# Side-chain swaps in a minibinder against a Microbacterium core-binding domain protein

The target is a core-binding (CB) domain-containing protein from Microbacterium, and the sequence used may represent just one domain of it. The site is largely helical, with some loop residues at its edges.

Target sequence: MTTKQPAGQGGGGEKQQRRSRSRQPGSIQAYDTDAGKRWRFQIYVLKDPEYPEMGSRRLTRSGFTSTDEANDALQEALKQRKQNEKFGNKVPAVGTYADEWAAGLKLAASTITGYKKIIRNHIRPQLGAIRLDKLTATRIARHYRDLEDHGRNDEYGKGQPLSANSVHKVHVVLGAILDAGT

Starting binder, 66 residues: SEERRENLALLAMLRKMMAGLKAPIDRLRAKGERSEEDEEDLADNEELYRNGLRDYRATRREVARQ

Structure prediction before any mutation:
Amino acid sequence: MTTKQPAGQGGGGEKQQRRSRSRQPGSIQAYDTDAGKRWRFQIYVLKDPEYPEMGSRRLTRSGFTSTDEANDALQEALKQRKQNEKFGNKVPAVGTYADEWAAGLKLAASTITGYKKIIRNHIRPQLGAIRLDKLTATRIARHYRDLEDHGRNDEYGKGQPLSANSVHKVHVVLGAILDAGT
Amino acid sequence: SEERRENLALLAMLRKMMAGLKAPIDRLRAKGERSEEDEEDLADNEELYRNGLRDYRATRREVARQ
């Protein structure tokens, strides 16, 4: 099968502004081969249906010998995408689970507020999208090192180092969250 | 009982949090000049410690009743 091709929007007018580019319907594009004209499409699918917050990727199907064949395949892929999204949320992401954990604590509201701040500031940004059952000790250790490093320039750290104290607070909260999940 | 096990887990978590906060609180208090970020961190740590101790004591009493 051939490689990926960019997706485009099918015809049809809408009065409303489109909201999400990663979820656009695919379009069917023609291309030439030595054996004649062929058709392909691209759609965006979730990288992991169980963890939608991990984002999307392009899925390309090509080599169709007619627009009708390509369109039938496109409709089946869209149907399969919808079905996968329906069934993909059985295991929560770390961030969702952490928030639910905090909301269920049998502690005073003021204590829970403190833990929610730690979750918001130091757990959700880097770990929140990871599926709960795929968070490994190695990834957690890397996260603690990333929190301590000064000048790291990634979208989650903003280049601000954390003290060992702040890492300890994260460790205690994250440990309790993961213990509750077992 | 399940409730007792949950309370013991809460006690363990609260002990770990308080134990880890004492030295950082002492270090921040000892600084001659604290940035705005230092002041917020100190206030957060002190609040976590104070609230954690209160909840620890309440949870200990609940376990003693069980």
């Amino acid at each position: 099968m051939t490689t990926k091709q960019p997706a485009g929007q099918g015809g049809g007018g809408e009065k409303q502004q489109r909201r999400s580019r990663s979820r656009q319907p695919g379009s069917i594009q023609a291309y030439d081969t030595d054996a004649g004209k062929r058709w392909r499409f691209q759609i965006y699918v979730l990288k992991d249906p169980e963890y939608p917050e991990m984002g999307s990727r392009r899925l390309t199907r090509s080599g169709f010998t007619s627009t009708d064949e390509a369109n039938d395949a496109l409709q089946e892929a869209l149907k399969q995408r919808k079905q996968n999204e329906k069934f993909g949320n059985k295991v929560p992401a770390v961030g969702t689970y952490a928030d639910e954990w905090a909301a269920g604590l049998k502690l005073a509201a003021s204590t829970i507020t403190g833990y929610k701040k730690i979750i918001r500031n130091h757990i959700r940004p880097q770990l929140g999208a990871i599926r709960l059952d795929k968070l490994t000790a190695t990834r957690i250790a890397r996260h603690y090192r990333d929190l301590e490093d000064h000048g790291r320039n990634d979208e989650y750290g903003k280049g601000q180092p954390l003290s060992a104290n702040s890492v300890h607070k994260v460790h205690v909260v994250l440990g309790a969250i993961l213990d509750a999940g077992t | 009982s399940e409730e007792r096990r949950e309370n013991l887990a809460l006690l363990a978590m609260l002990r770990k949090m308080m134990a880890g906060l004492k030295a950082p609180i002492d270090r921040l208090r000892a600084k001659g000049e604290r940035s705005e970020e230092d002041e917020e961190d100190l206030a957060d740590n002190e609040e976590l410690y104070r609230n954690g101790l209160r909840d620890y004591r309440a949870t200990r009493r609940e376990v003693a009743r069980q």

Two binder helices cover the site. On helix 1, L10 and L14 lie against target L107, while M13 and M17 meet a mostly nonpolar patch formed by target W101, Y115, V172, V173 and A176. Helix 2 runs from target N165 and K169 to target A108 and T111. The structures and binding changes described here are a computational model's predictions, not observations.

## Candidate 1: P24G

What P24G produces is tighter predicted binding. The proline, in binder helix 1, rests against target N165, whereas the glycine only grazes it, and binder E37 picks up a contact with target Q160. Proline lacks the amide hydrogen a helix needs, so removing it may let this stretch settle more comfortably. G24 is carried forward.

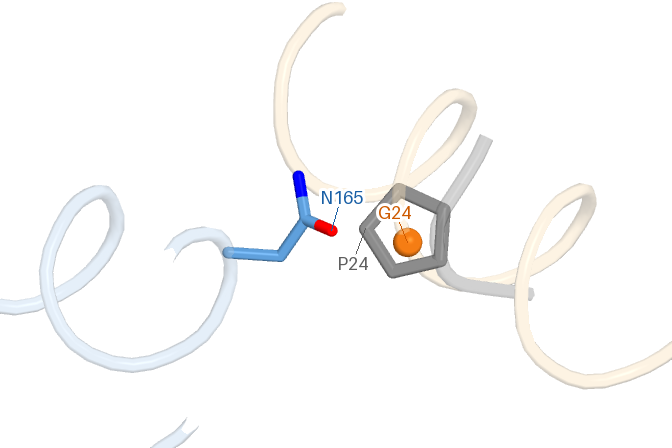
Binder P24G beside target N165, with the old side chain in gray, the new one in orange and target residues in blue. Throughout, dashed lines are the polar contacts of just the one model drawn; some don't hold up in repeat predictions, and the text doesn't count them.

## Candidate 2: L14F + E37M

The predicted call on L14F + E37M is strongly unfavorable. In the best design so far, L14 on helix 1 lightly brushes target L107 and Y115, and E37 on helix 2 leans on target Q160. The variant cannot be placed reliably, so there are no new contacts to read. Either the added ring or the lost carboxylate could be responsible, and neither swap is kept.

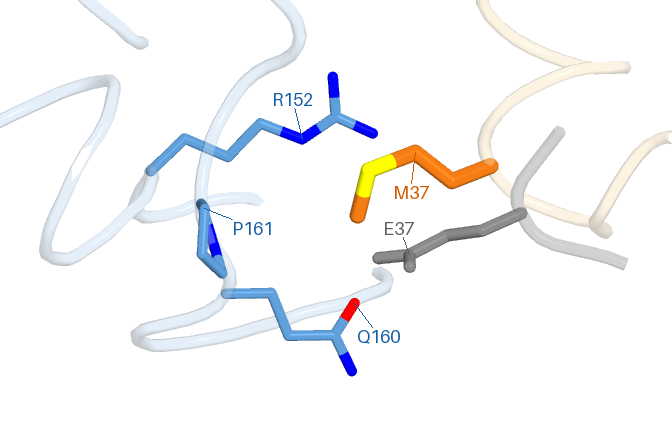
Binder E37M with target R152, Q160 and P161.

## Candidate 3: E37Q + N45F

Under E37Q + N45F, the computed affinity moves upward. Both positions are on helix 2. Residue 37 trades its contact with target Q160 for a faint one with S163. N45 gives up a hydrogen bond to target K169, and the phenylalanine lies against N165, H168 and K169 together.

A ring suits that spot, since a histidine face and the methylenes of a lysine offer nonpolar surface. Helix 1 also adjusts: binder K16 leaves target H168 and V172 for a salt bridge with D179, and the backbone of binder G20 bonds to H168. The ring is an attractive explanation, but the swaps arrive together and share the credit. This becomes the best design so far.

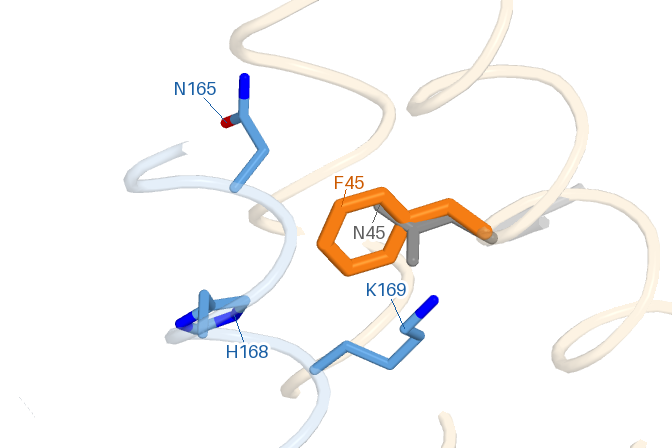
Binder N45F with target N165, H168 and K169, the old binder superimposed on the new pose.

## Candidate 4: L14Y

On the matter of L14Y, predicted binding suffers badly. The helix 1 leucine sits against target L107, and with tyrosine no dependable binding arrangement emerges. Both candidates with an aromatic here fare poorly, which suggests too little room for a ring, although only this one tests the position alone. L14 stays.

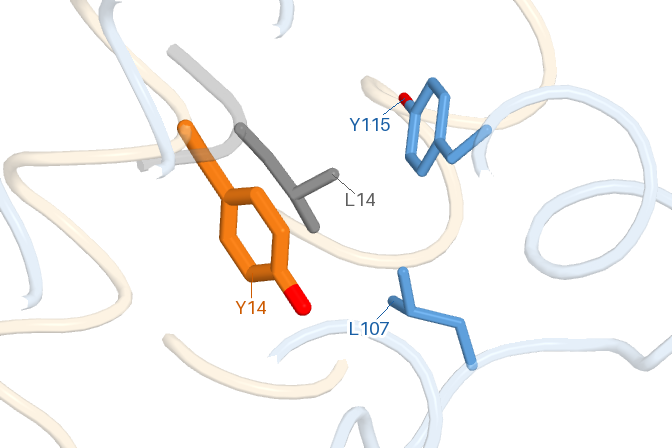
Binder L14Y with target L107 and Y115.

## Candidate 5: R54L

Following R54L, the modelled complex shows essentially unchanged binding. The arginine, on helix 2, hydrogen-bonds to target S110 and T111, while the leucine makes no lasting contact with the target. Those bonds seem to be worth little, perhaps because water serves the two hydroxyls about as well. With nothing gained, R54 remains.

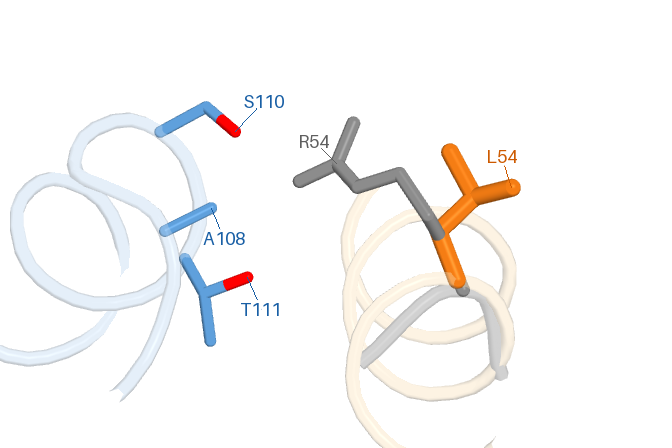
Binder R54L with target A108, S110 and T111.

## Candidate 6: L28I + D55E

What L28I + D55E yields is weaker predicted binding. Isoleucine keeps the contact that L28, on helix 1, has with target N165. On helix 2, D55 touches target L107 and hydrogen-bonds to the A108 backbone and to T111. Glutamate preserves all this and lies more closely against A108 and T111, but neighboring binder R54 loses its bond to target S110. The contacts do not account well for the decline, and both swaps are dropped.

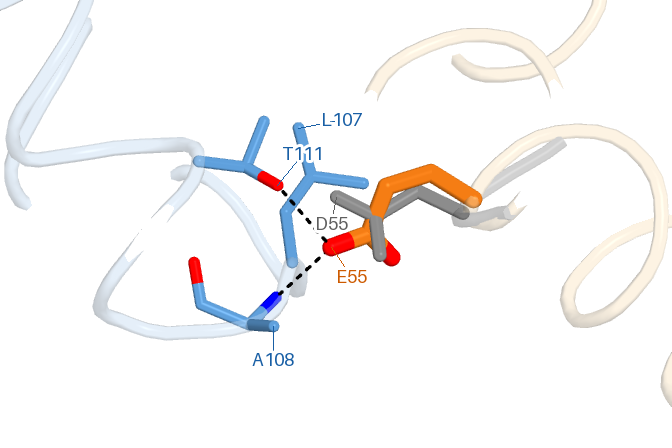
Binder D55E with target L107, A108 and T111.

## Candidate 7: D55M

For D55M, the computed verdict is strongly unfavorable. Methionine cannot reproduce the aspartate's hydrogen bonds to the target A108 backbone and T111, and the model finds no convincing placement for the binder. Plausibly, covering these polar groups without giving them a partner is costly. The aspartate is retained.

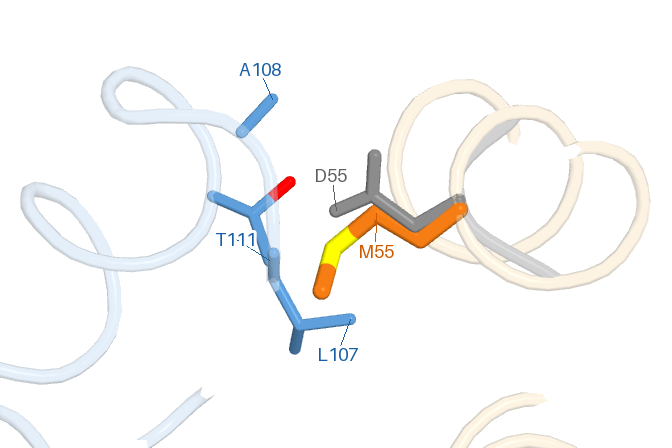
Binder D55M with target L107, A108 and T111, the variant overlaid on the earlier design's pose.

## Candidate 8: L21A

Under L21A, the predicted affinity moves sharply downward. The helix 1 leucine covers target V172, and alanine is too short to stay in touch. Binder L10 and L48 also lose contact with target K106 and K169, respectively. New polar links, from binder R27 to target H168 and binder D41 to target K169, do not compensate. Nonpolar bulk over V172 appears to matter, and the swap is discarded.

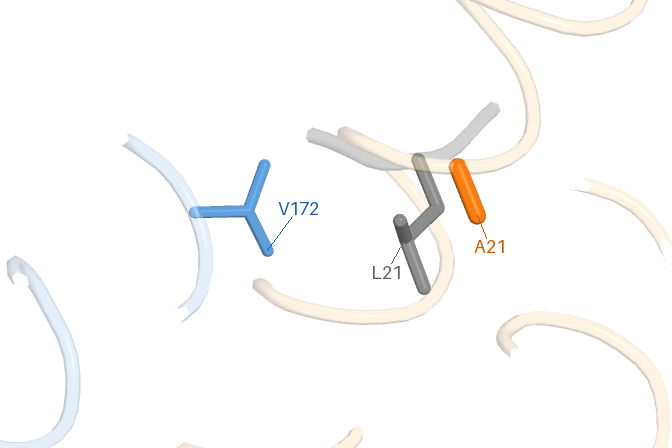
Binder L21A with target V172.

## Candidate 9: L28Q

With L28Q, predicted binding is practically unaffected. The leucine on helix 1 rests on target N165, which glutamine only skims. The backbone of binder G24 gains a hydrogen bond to N165 as binder D41 loses its contact there. This polar edge seems to accept either arrangement, and L28 stays.

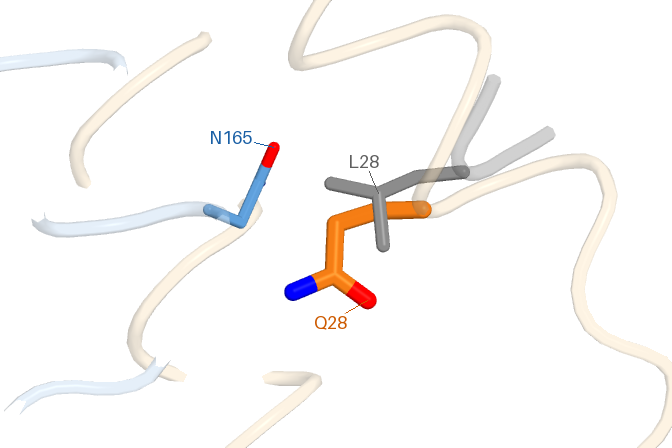
Binder L28Q with target N165.

## Candidate 10: D55N

Following D55N, the complex is predicted to show severely impaired binding. Asparagine is nearly the same size as the aspartate that bonds to target A108 and T111, yet the variant has no trustworthy pose. The swap removes the charge and turns an acceptor oxygen into a donor group, so shape alone appears insufficient at this helix 2 position. It is not kept.

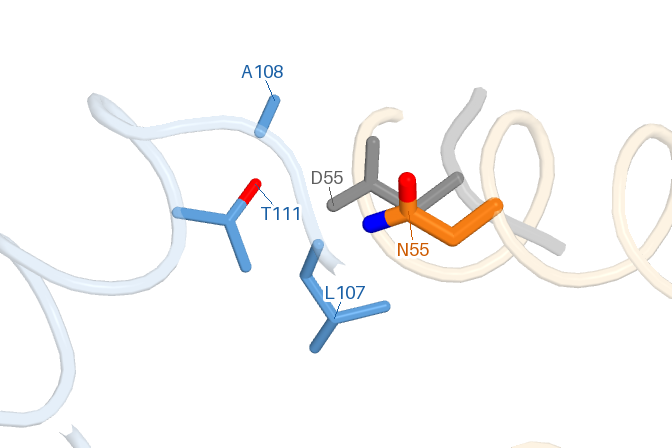
Binder D55N with target L107, A108 and T111.

## Candidate 11: D55L

What D55L gives is much weaker computed binding. Leucine branches as aspartate does and might seem a good neighbor for target L107, but it offers nothing to the A108 backbone or the T111 hydroxyl. Again the binder's position is uncertain. As with methionine, nonpolar surface appears to be no substitute for those hydrogen bonds, and D55 stands.

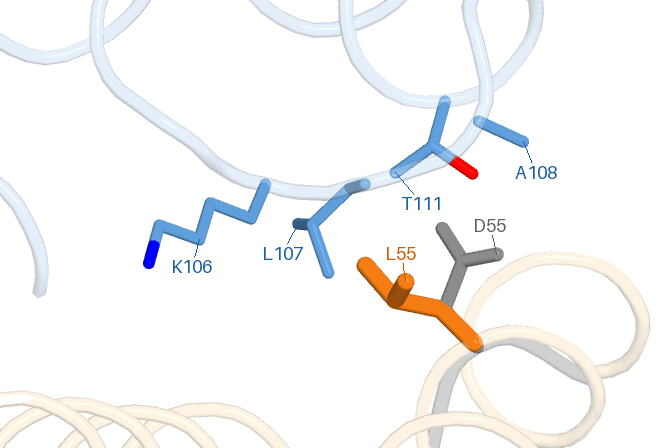
Binder D55L with target K106, L107, A108 and T111, the variant overlaid on the earlier design's pose.

## Candidate 12: K16Y

For K16Y, the predicted call is neutral. The helix 1 lysine forms a salt bridge with target D179. Tyrosine instead lies along target V172, G175 and A176 and hydrogen-bonds to the V172 backbone, while binder M17 loses its own contact with V172. The gains and losses appear to cancel, and the best design so far keeps K16.

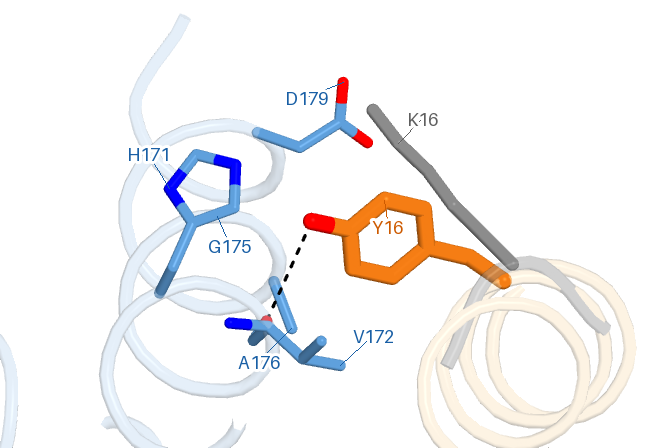
Binder K16Y with target H171, V172, G175, A176 and D179.

## Candidate 13: L48E

Under L48E, the modelled affinity falls steeply. L48, on helix 2, lies against target K169. Glutamate keeps that contact and adds a salt bridge, but binder D44 loses its own bridge to the same lysine, so the ion pair merely changes hands. The likely cost is a carboxylate partly shielded from water near target Y115 and I118. The leucine is retained.

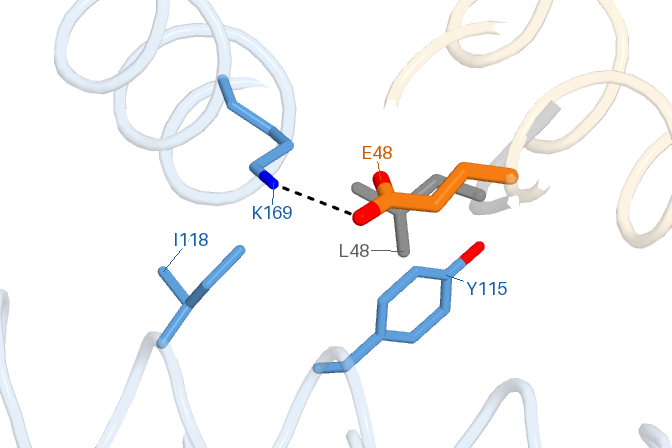
Binder L48E with target Y115, I118 and K169.

## Candidate 14: D55E

With D55E on its own, predicted binding suffers heavily. As in candidate 6, glutamate keeps the hydrogen bonds to target A108 and T111 and adds close contact with both. Here binder R54 loses its bonds to target S110 and T111, though candidate 5 suggests those are dispensable. The contacts therefore leave the result unexplained; perhaps the extra methylene strains the fit. This swap is enough to do harm without L28I, and it is set aside.

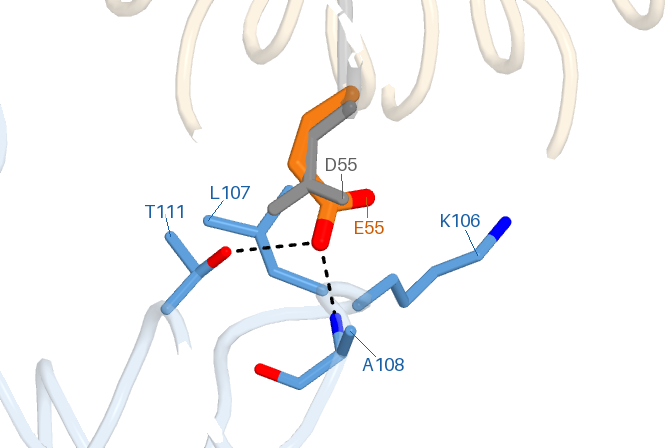
Binder D55E with target K106, L107, A108 and T111.

## Candidate 15: F45K

Following F45K, the modelled complex shows greatly impaired binding. The helix 2 ring spans target N165, H168 and K169, and with lysine the binder has no well-defined placement. Losing the flat surface and putting a positive charge beside K169 could both contribute. This supports keeping F45, though it does not measure the ring's advantage over the original asparagine.

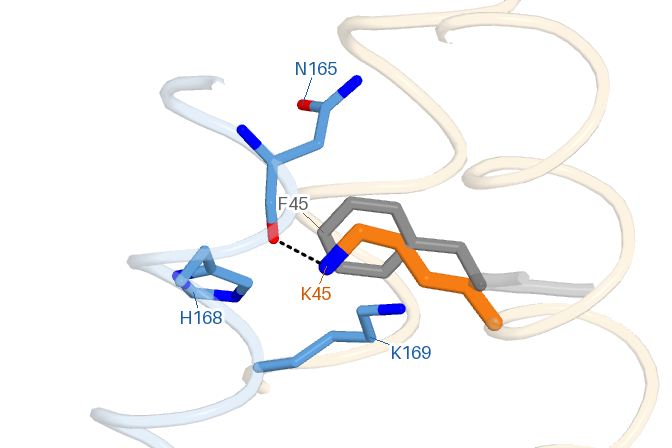
Binder F45K with target N165, H168 and K169.

## Candidate 16: E3R + L48A

What E3R + L48A produces is nearly unaltered predicted binding. E3, at the start of helix 1, has only a glancing contact with target K106, and arginine holds none. Alanine at 48 no longer reaches target K169, and binder L10 slips away from K106. Unless the swaps offset each other, the leucine's bulk is dispensable, suggesting that the trouble with L48E is the introduced charge. Neither swap is adopted.

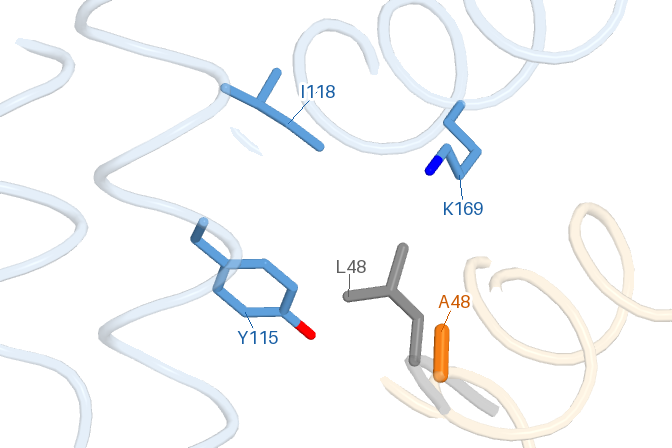
Binder L48A with target Y115, I118 and K169.

## Candidate 17: L21F

For L21F, the computed call is favorable. Phenylalanine lies against target V172 from helix 1, as the leucine does, and binder R27 gains a hydrogen bond to target H168. That bond also appears with L21A, so it is unlikely to be the whole explanation. The order of alanine, leucine and phenylalanine points instead to a benefit from fuller nonpolar cover of V172. F21 joins the best design so far.

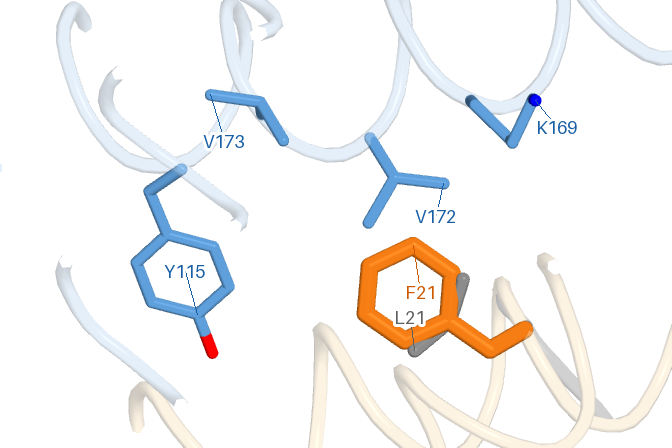
Binder L21F with target Y115, K169, V172 and V173.

## Candidate 18: G24R + D55N

Under G24R + D55N, the predicted affinity drops a long way. Where G24 on helix 1 only grazes target H168, arginine lies against it and hydrogen-bonds to N165. Binder R27, however, loses its bonds to both, and binder D44 loses close contact with target K169.

Asparagine at 55 keeps the hydrogen bonds to target A108 and T111, with less contact against A108. Since D55N alone does so poorly in candidate 10, it is the likelier cause, and the effect of G24R remains unresolved. Neither is kept.

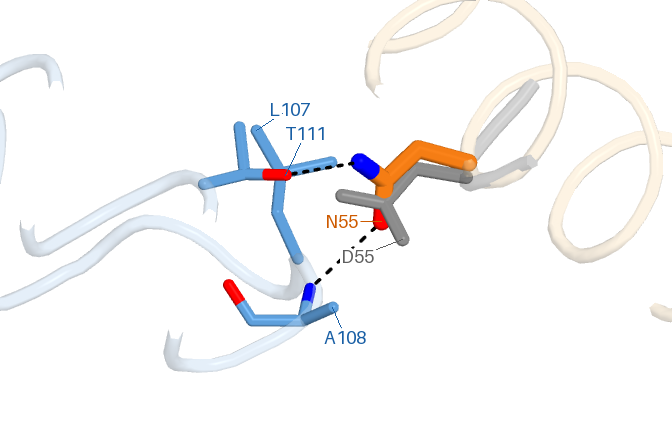
Binder D55N with target L107, A108 and T111.

## The final design

The best design overall is candidate 17, which carries L21F + P24G + E37Q + N45F. It is predicted to bind far better than the starting binder, and its interface is modelled with confidence.

Final sequence: SEERRENLALLAMLRKMMAGFKAGIDRLRAKGERSEQDEEDLADFEELYRNGLRDYRATRREVARQ

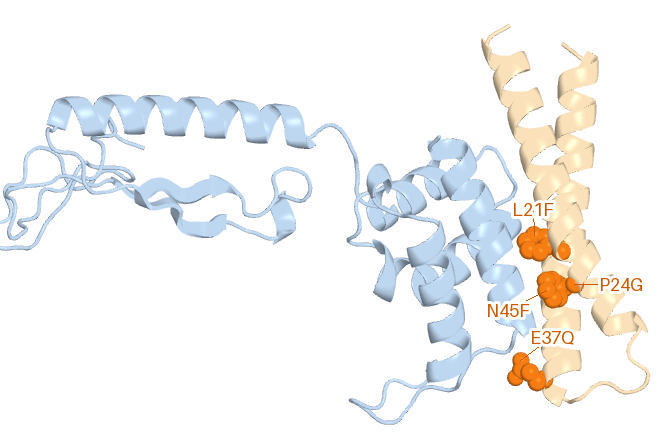
The whole final complex, with the target in pale blue, the binder in pale orange and side chains that differ from the start as orange spheres.

## What this target wants from a binder

The predictions favor a nonpolar face on binder helix 1. L10, M13 and M17, none of them varied here, cover target L107, W101, Y115 and their neighbors. Position 21 does best with a large hydrophobic side chain over target V172, while position 14, against target L107, prefers leucine to an aromatic ring. Glycine is favored over proline at 24.

On helix 2, the predictions favor phenylalanine at 45, against target N165, H168 and K169, and specifically aspartate at 55, bonded to the target A108 backbone and T111. Longer, uncharged and hydrophobic replacements for D55 all lower predicted binding. Binder positions 16, 28 and 54 tolerate the single swaps tried.

Avoid shrinking binder residue 21, or placing lysine at 45 or glutamate at 48. A new salt bridge or hydrogen bond also deserves caution, since it may simply displace one that a neighboring binder residue already makes.